An aspartate in a loop, just ahead of a helix bearing both acidic and basic side chains, marks this site on a DUF2690 domain-containing protein from the Rhizobium/Agrobacterium group. A 65-residue minibinder meets the site with its strands and loops. Every structure and outcome here comes from computation, and no affinity has been measured.

Target: MRQVLALAIVAAMSSFAYAADWPPATDYLNGLEDCSASKQPGSCQYSRDVWVKEYGEAVKGEYQGQRNVAYCLSTGCHGAIRVNKMLGCAWRFVILESGHLSADSSDTSNLEYYCGPENVDKAERRAAEAQSRRMLKMLGI

Starting binder: MRINLDEDSPETRALLEEALRELERQGLDLSRYTELEAYYSRSRNIMYLFFKRGDRTVLRRVPFP

Predicted structure:
Amino acid sequence: MRQVLALAIVAAMSSFAYAADWPPATDYLNGLEDCSASKQPGSCQYSRDVWVKEYGEAVKGEYQGQRNVAYCLSTGCHGAIRVNKMLGCAWRFVILESGHLSADSSDTSNLEYYCGPENVDKAERRAAEAQSRRMLKMLGI
Amino acid sequence: MRINLDEDSPETRALLEEALRELERQGLDLSRYTELEAYYSRSRNIMYLFFKRGDRTVLRRVPFP
Repeated sequence: MRQVLALAIVAAMSSFAYAADWPPATDYLNGLEDCSASKQPGSCQYSRDVWVKEYGEAVKGEYQGQRNVAYCLSTGCHGAIRVNKMLGCAWRFVILESGHLSADSSDTSNLEYYCGPENVDKAERRAAEAQSRRMLKMLGI
Repeated sequence: MRINLDEDSPETRALLEEALRELERQGLDLSRYTELEAYYSRSRNIMYLFFKRGDRTVLRRVPFP
């Protein structure tokens, strides 16, 4: 019998991953900037050290991870995270619409503040709402 | 590609065209997408662009001088 099928060649080449996945956590870190320029270098370094874990929690739908990610996107967390106030606001909509049992009035207050005029303009708020709908879909909600 | 510009005016259309030219110079292949939603922030002078195909969305931010 001469029928030996060589399977070694092809399997890896037929797999595809599309960009429906969440961006990598490291995309959000202030890139080459170290924490020595921060006004609070210790707090900056702590925020960098925990970011990958907290971002991982957020994209898995964990309430506290989502709150921490939203905060750092809006504030920069002492220079650890590249500020993106539109996306920080988007996470506040996600938190309120996710049906978390732990959600409370502080989440309503945070949406009002971080999606309000001191943080985003009206166009940015509309962009954040649109982005939040996509994020909820990615979360399976 | 269908384009939905949030606040649609001659000014925002010109900014959108400039943003698209810049993204193409950076290597974005617009033919990969079927829909664009765009939002211009006047206070930040930034265009937010959501390029879509099916369930996939890619966000780009284009600041202007």

The aspartate is target D121, and the helix includes target E124, R126, A127, A130, Q131, R134 and K137. Each mutant is compared with the parent, the best design up to that point, which at first is the starting binder.

## Mutant 1: S41D

With S41D, predicted affinity is much lower. Binder S41, on strand 2, hydrogen-bonds to target D121 and rests against target E124, whereas the mutant cannot be placed reliably. An aspartate here probably crowds a third negative charge between two acids.

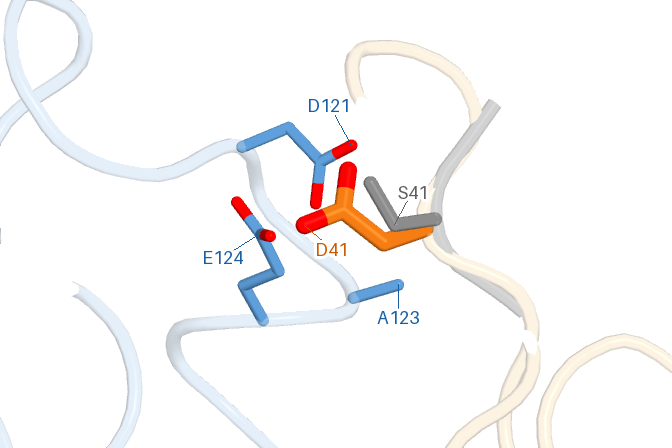
S41D overlaid on the parent's pose near target D121, A123 and E124, with the old side chain gray, the new one orange and target residues blue. Each close-up shows one of several predicted models, with close polar atoms joined by dashes; the description keeps to bonds found in a majority of the models.

## Mutant 2: R44Y

R44Y is predicted to be deleterious. In the parent, this loop arginine forms a salt bridge with target E124 and a hydrogen bond to the backbone of target N119, although it also lies near the like charge of target K85. The mutant's pose is uncertain. A neutral tyrosine cannot keep the salt bridge, which likely outweighs any relief from repulsion.

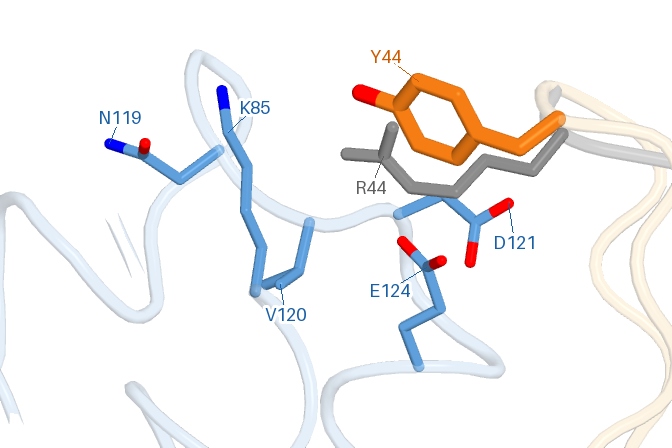
R44Y with target K85, N119, V120, D121 and E124.

## Mutant 3: F50W

F50W brings a large predicted loss. Binder F50, on strand 3, lies against target A127 and Q131, and no dependable complex emerges with tryptophan. The small alanine lets a phenyl ring approach the helix closely, and the larger indole may not fit that space.

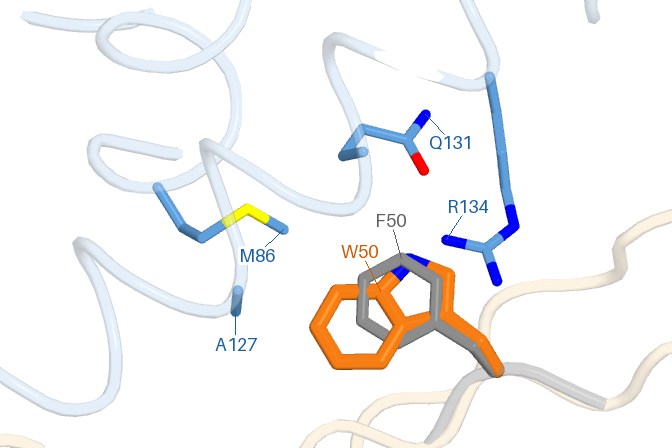
F50W overlaid on the parent's pose, with target M86, A127, Q131 and R134.

## Mutant 4: R56F

The predicted effect of R56F is strongly negative. Binder R56, on strand 4, only grazes target A20, yet the phenylalanine mutant has no well-defined placement. So faint a contact does not explain the size of the loss.

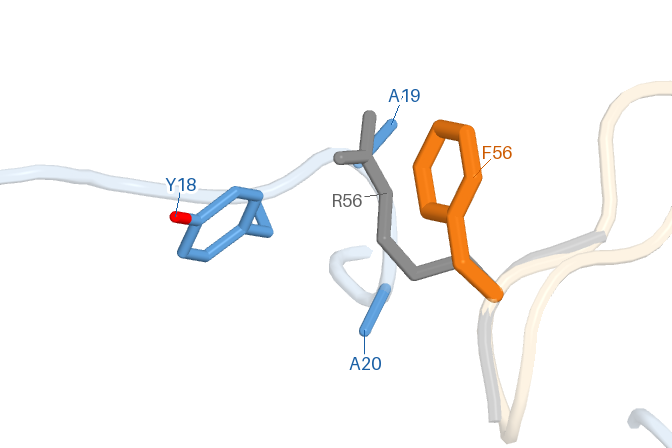
R56F overlaid on the parent's pose, beside target Y18, A19 and A20.

## Mutant 5: S41V

S41V scores far below the parent, and its modelled pose is unreliable. Valine adds no charge, but it cannot hydrogen-bond to target D121, and its branched side chain needs more room beside target E124. Together with S41D, this suggests that the position needs a small, neutral hydrogen-bond donor.

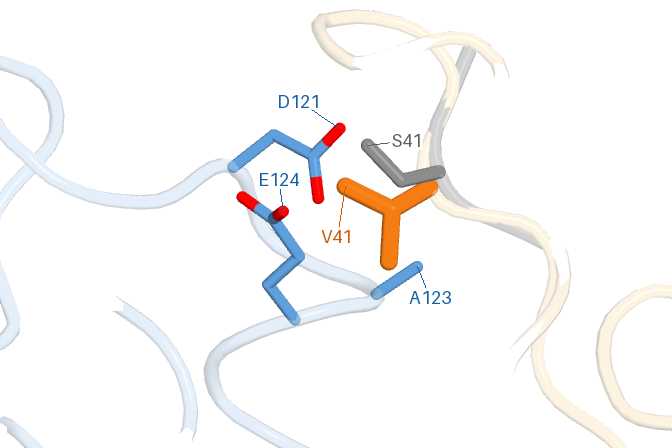
S41V overlaid on the parent's pose, with target D121, A123 and E124.

## Mutant 6: R44E

Predicted affinity falls steeply with R44E. Glutamate could in principle pair with target K85, but it replaces the arginine's attraction to target E124 with repulsion, and the complex becomes uncertain. Removing the charge with tyrosine costs less than reversing it, which points to E124 as the more important neighbor.

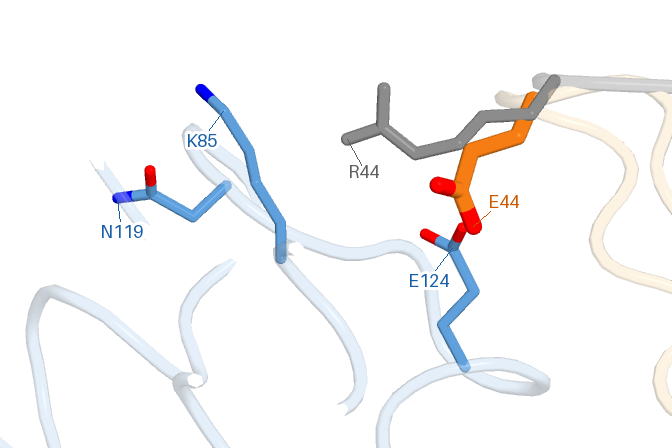
R44E overlaid on the parent's pose, with target K85, N119 and E124.

## Mutant 7: Y40V

Y40V is predicted to be highly deleterious. Binder Y40, on strand 2, merely brushes target A123, and the mutant cannot be positioned with confidence. The contacts give little explanation, though the ring may support the binder's own fold between interface residues Y39 and S41.

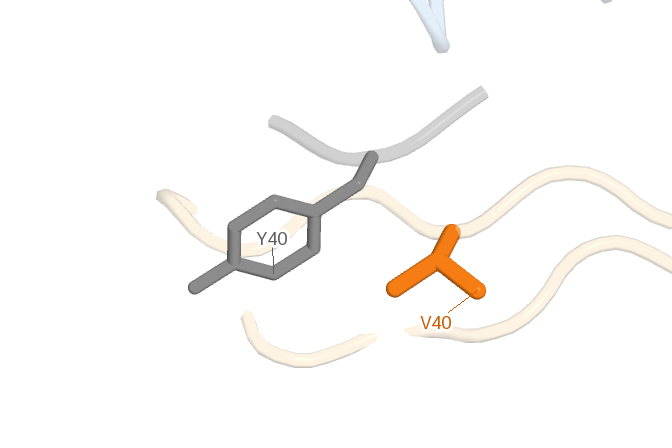
Y40V, with no target residue near enough to be drawn.

## Mutant 8: D6N

For D6N, the predicted loss is large. Binder D6 sits in a loop, where it lies against target R126 and forms a salt bridge with it; the asparagine mutant lacks a trustworthy pose. Because the two side chains are almost the same size, the missing negative charge is the likely cause.

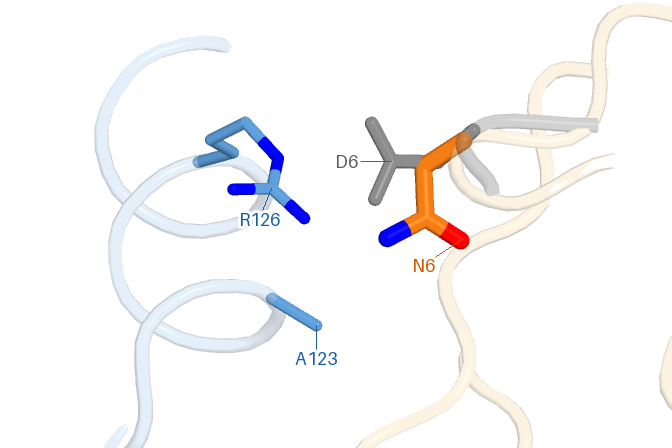
D6N overlaid on the parent's pose, near target A123 and R126.

## Mutant 9: R56E

With R56E, predicted affinity is higher. The arginine's faint contact with target A20 disappears, and glutamate makes no lasting contact of its own. An acid may better suit a target helix that carries R133, R134 and K137, but this is only an inference. Removing the arginine is evidently not enough, given the result with phenylalanine. R56E is carried forward in the new parent.

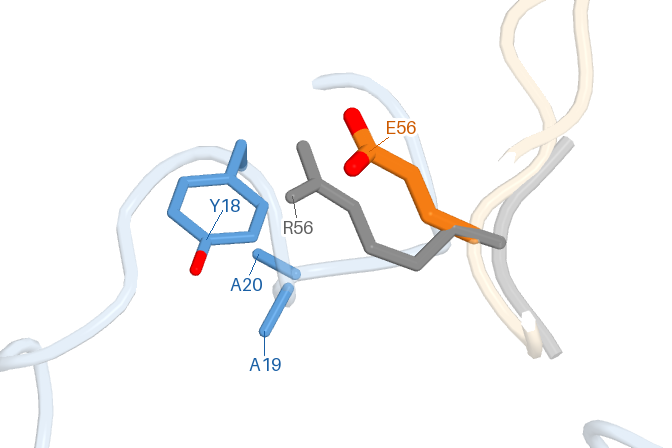
R56E beside target Y18, A19 and A20.

## Mutant 10: R42N

R42N scores far below the new parent, with no reliable modelled complex. Binder R42, in the loop after strand 2, hydrogen-bonds to target D121 through its backbone. Asparagine could make the same bond, so the loss may reflect a change in loop shape or the removal of positive charge near an acidic patch.

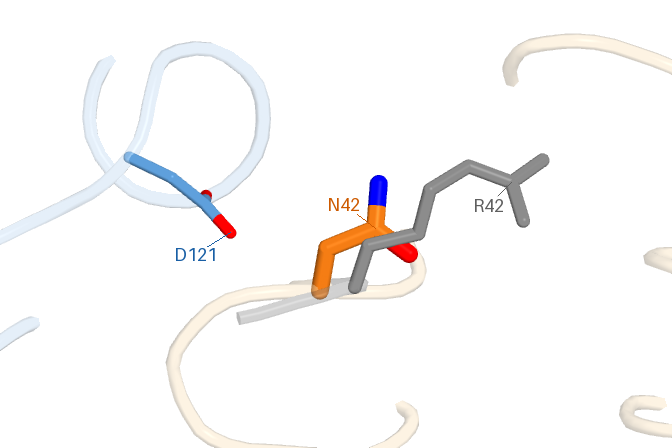
R42N overlaid on the parent's pose, next to target D121.

## Mutant 11: R2K

R2K is predicted to be neutral. Neither arginine nor lysine at this position on binder strand 1 makes persistent contact with the target, and the exchange preserves the charge. The parent keeps R2.

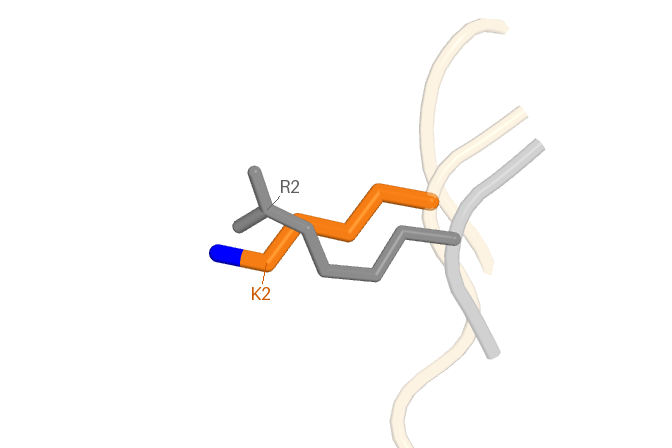
R2K, with no target residue close enough to appear.

## Mutant 12: D55E

D55E leaves predicted affinity about the same. Binder D55, a loop residue, pairs with target K137 in the starting design but has no stable partner in the current parent. The longer glutamate restores that salt bridge, perhaps to little effect because exposed ion pairs compete with water. The mutation is not retained.

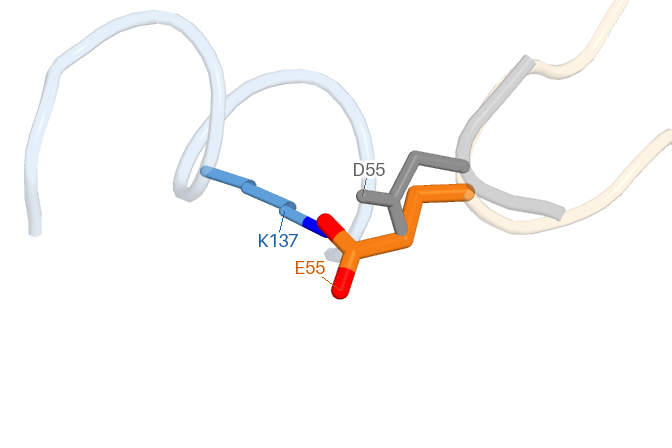
D55E and target K137, with the parent binder overlaid on the mutant's pose.

## Mutant 13: L59M

L59M gives a predicted gain. On binder strand 4, leucine rests against target M86, while methionine only skims target N84 and M86. Elsewhere, binder K52 no longer sits close to the like charge of target R134. The flexible methionine may allow a small adjustment that eases this repulsion, since its own contacts do not account for the gain. L59M joins R56E in the parent.

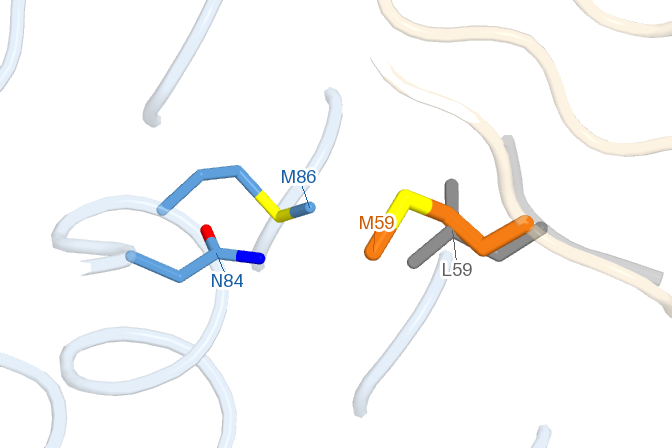
L59M with target N84 and M86.

## Mutant 14: L28F

The predicted effect of L28F is positive. This binder loop position has no sustained contact with the target before or after the mutation, so the interface offers no explanation. The larger ring might improve packing within the binder. L28F is added to the parent.

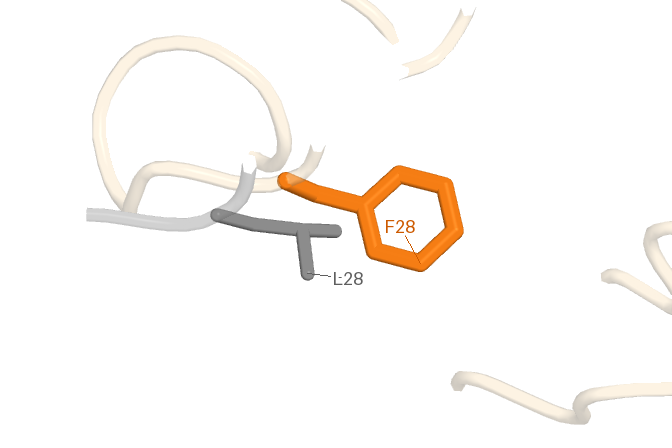
L28F, with no target residue within drawing range.

## Mutant 15: T57R

Predicted affinity is much lower with T57R. Binder T57, on strand 4, lies against target R134 and makes a backbone hydrogen bond with it. Arginine still touches R134, but the hydrogen bond is gone, like charges are now close together, and the binder's pose shifts. Repulsion is a plausible cause of the displacement.

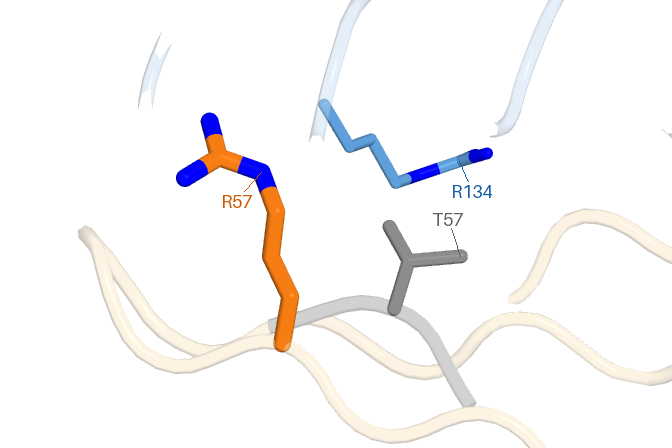
T57R next to target R134.

## Mutant 16: Y48L

Y48L is predicted to be deleterious. From binder strand 3, the tyrosine spans target M86, E124 and A127 and hydrogen-bonds to E124. Leucine keeps only the packing against E124. Both the broad ring and the hydroxyl probably contribute, although this mutant cannot separate their roles.

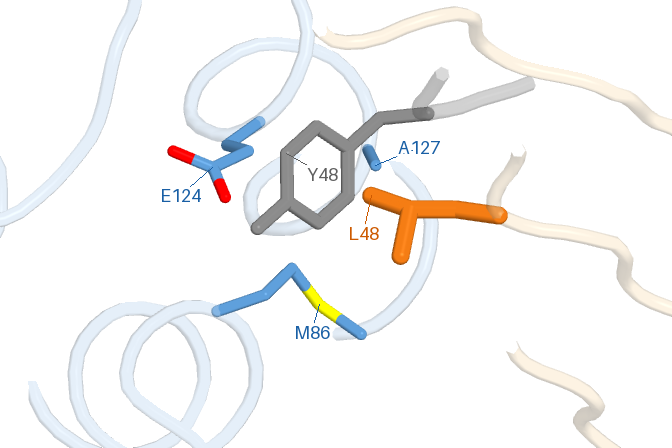
Y48L with target M86, E124 and A127.

## Mutant 17: S43Y

S43Y produces a large predicted loss. Binder S43 nestles against target D121 and hydrogen-bonds to it through both backbone and side chain, whereas the mutant's placement is in doubt. Tyrosine also has a hydroxyl, but at the far end of a bulky ring, which likely prevents the same close fit of the loop.

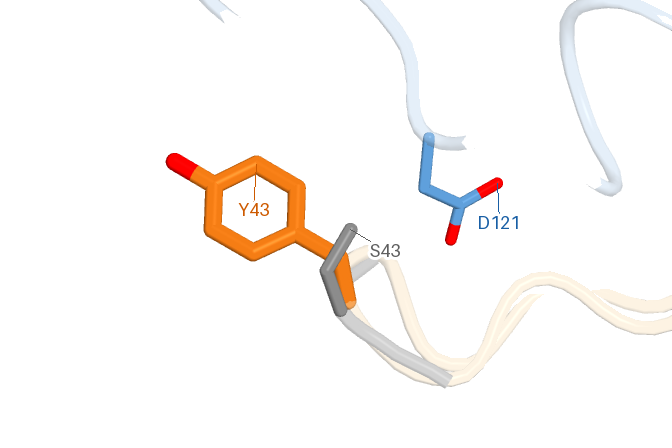
S43Y overlaid on the parent's pose, beside target D121.

## Mutant 18: R61P

With R61P, predicted affinity is much higher. Binder R61, on strand 4, makes only glancing contact with target V83 and N84, and proline has no persistent partner. No new contact explains the gain. Proline may stiffen the backbone near the binder's C terminus, or it may help by removing a positive charge from the vicinity of target K85. R61P is kept.

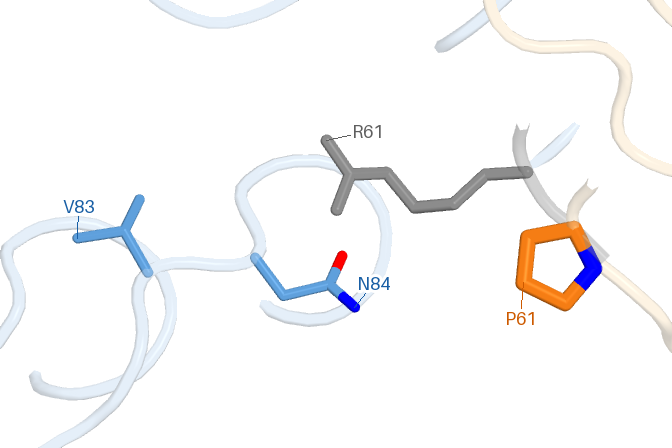
R61P near target V83 and N84.

## What the target asks of a binder

The best design overall combines L28F, R56E, L59M and R61P. It scores far above the starting binder, and its interface is predicted with confidence.

Final binder: MRINLDEDSPETRALLEEALRELERQGFDLSRYTELEAYYSRSRNIMYLFFKRGDETVMRPVPFP

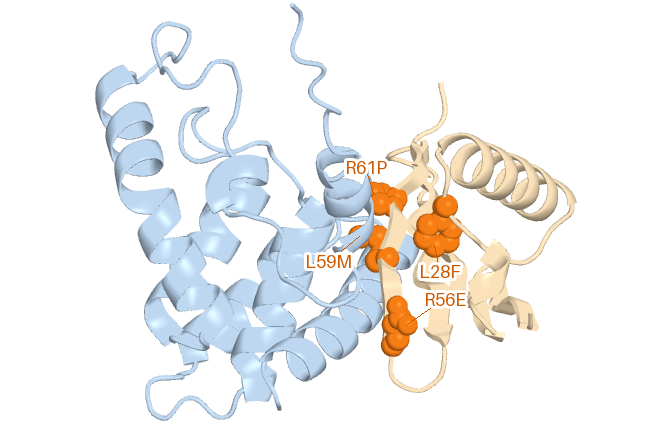
The final complex, with the target pale blue, the binder pale orange and the side chains that differ from the start shown as orange spheres.

The predictions favor a close polar fit around target D121 and E124. Binder positions 41 and 43 call for small hydroxyl side chains that hydrogen-bond to D121, helped by the backbones of binder R42 and S43. Position 44 favors a long cation that pairs with target E124 and reaches the backbone of target N119. At binder position 6, an acid is preferred opposite target R126.

Along the target helix, the models favor aromatic rings of the existing sizes. Binder Y48 covers target M86, E124 and A127, and binder F50 covers target A127, A130 and Q131. Binder Y39, which is not mutated here, lies over target R126, A127 and A130. Binder T57 holds target R134 with a neutral side chain and a backbone hydrogen bond.

The changes predicted to be worth avoiding are an acid at binder position 41 or 44, a cation at 57, and extra bulk at 41, 43 or 50. Binder Y40 and R42 are also best retained, despite their limited contacts, and an added salt bridge to target K137 brings no clear predicted benefit. All the predicted gains come from outside the central contacts, from side chains that end up touching the target lightly or not at all. The predictions therefore favor preserving the polar and aromatic center while varying the residues around it.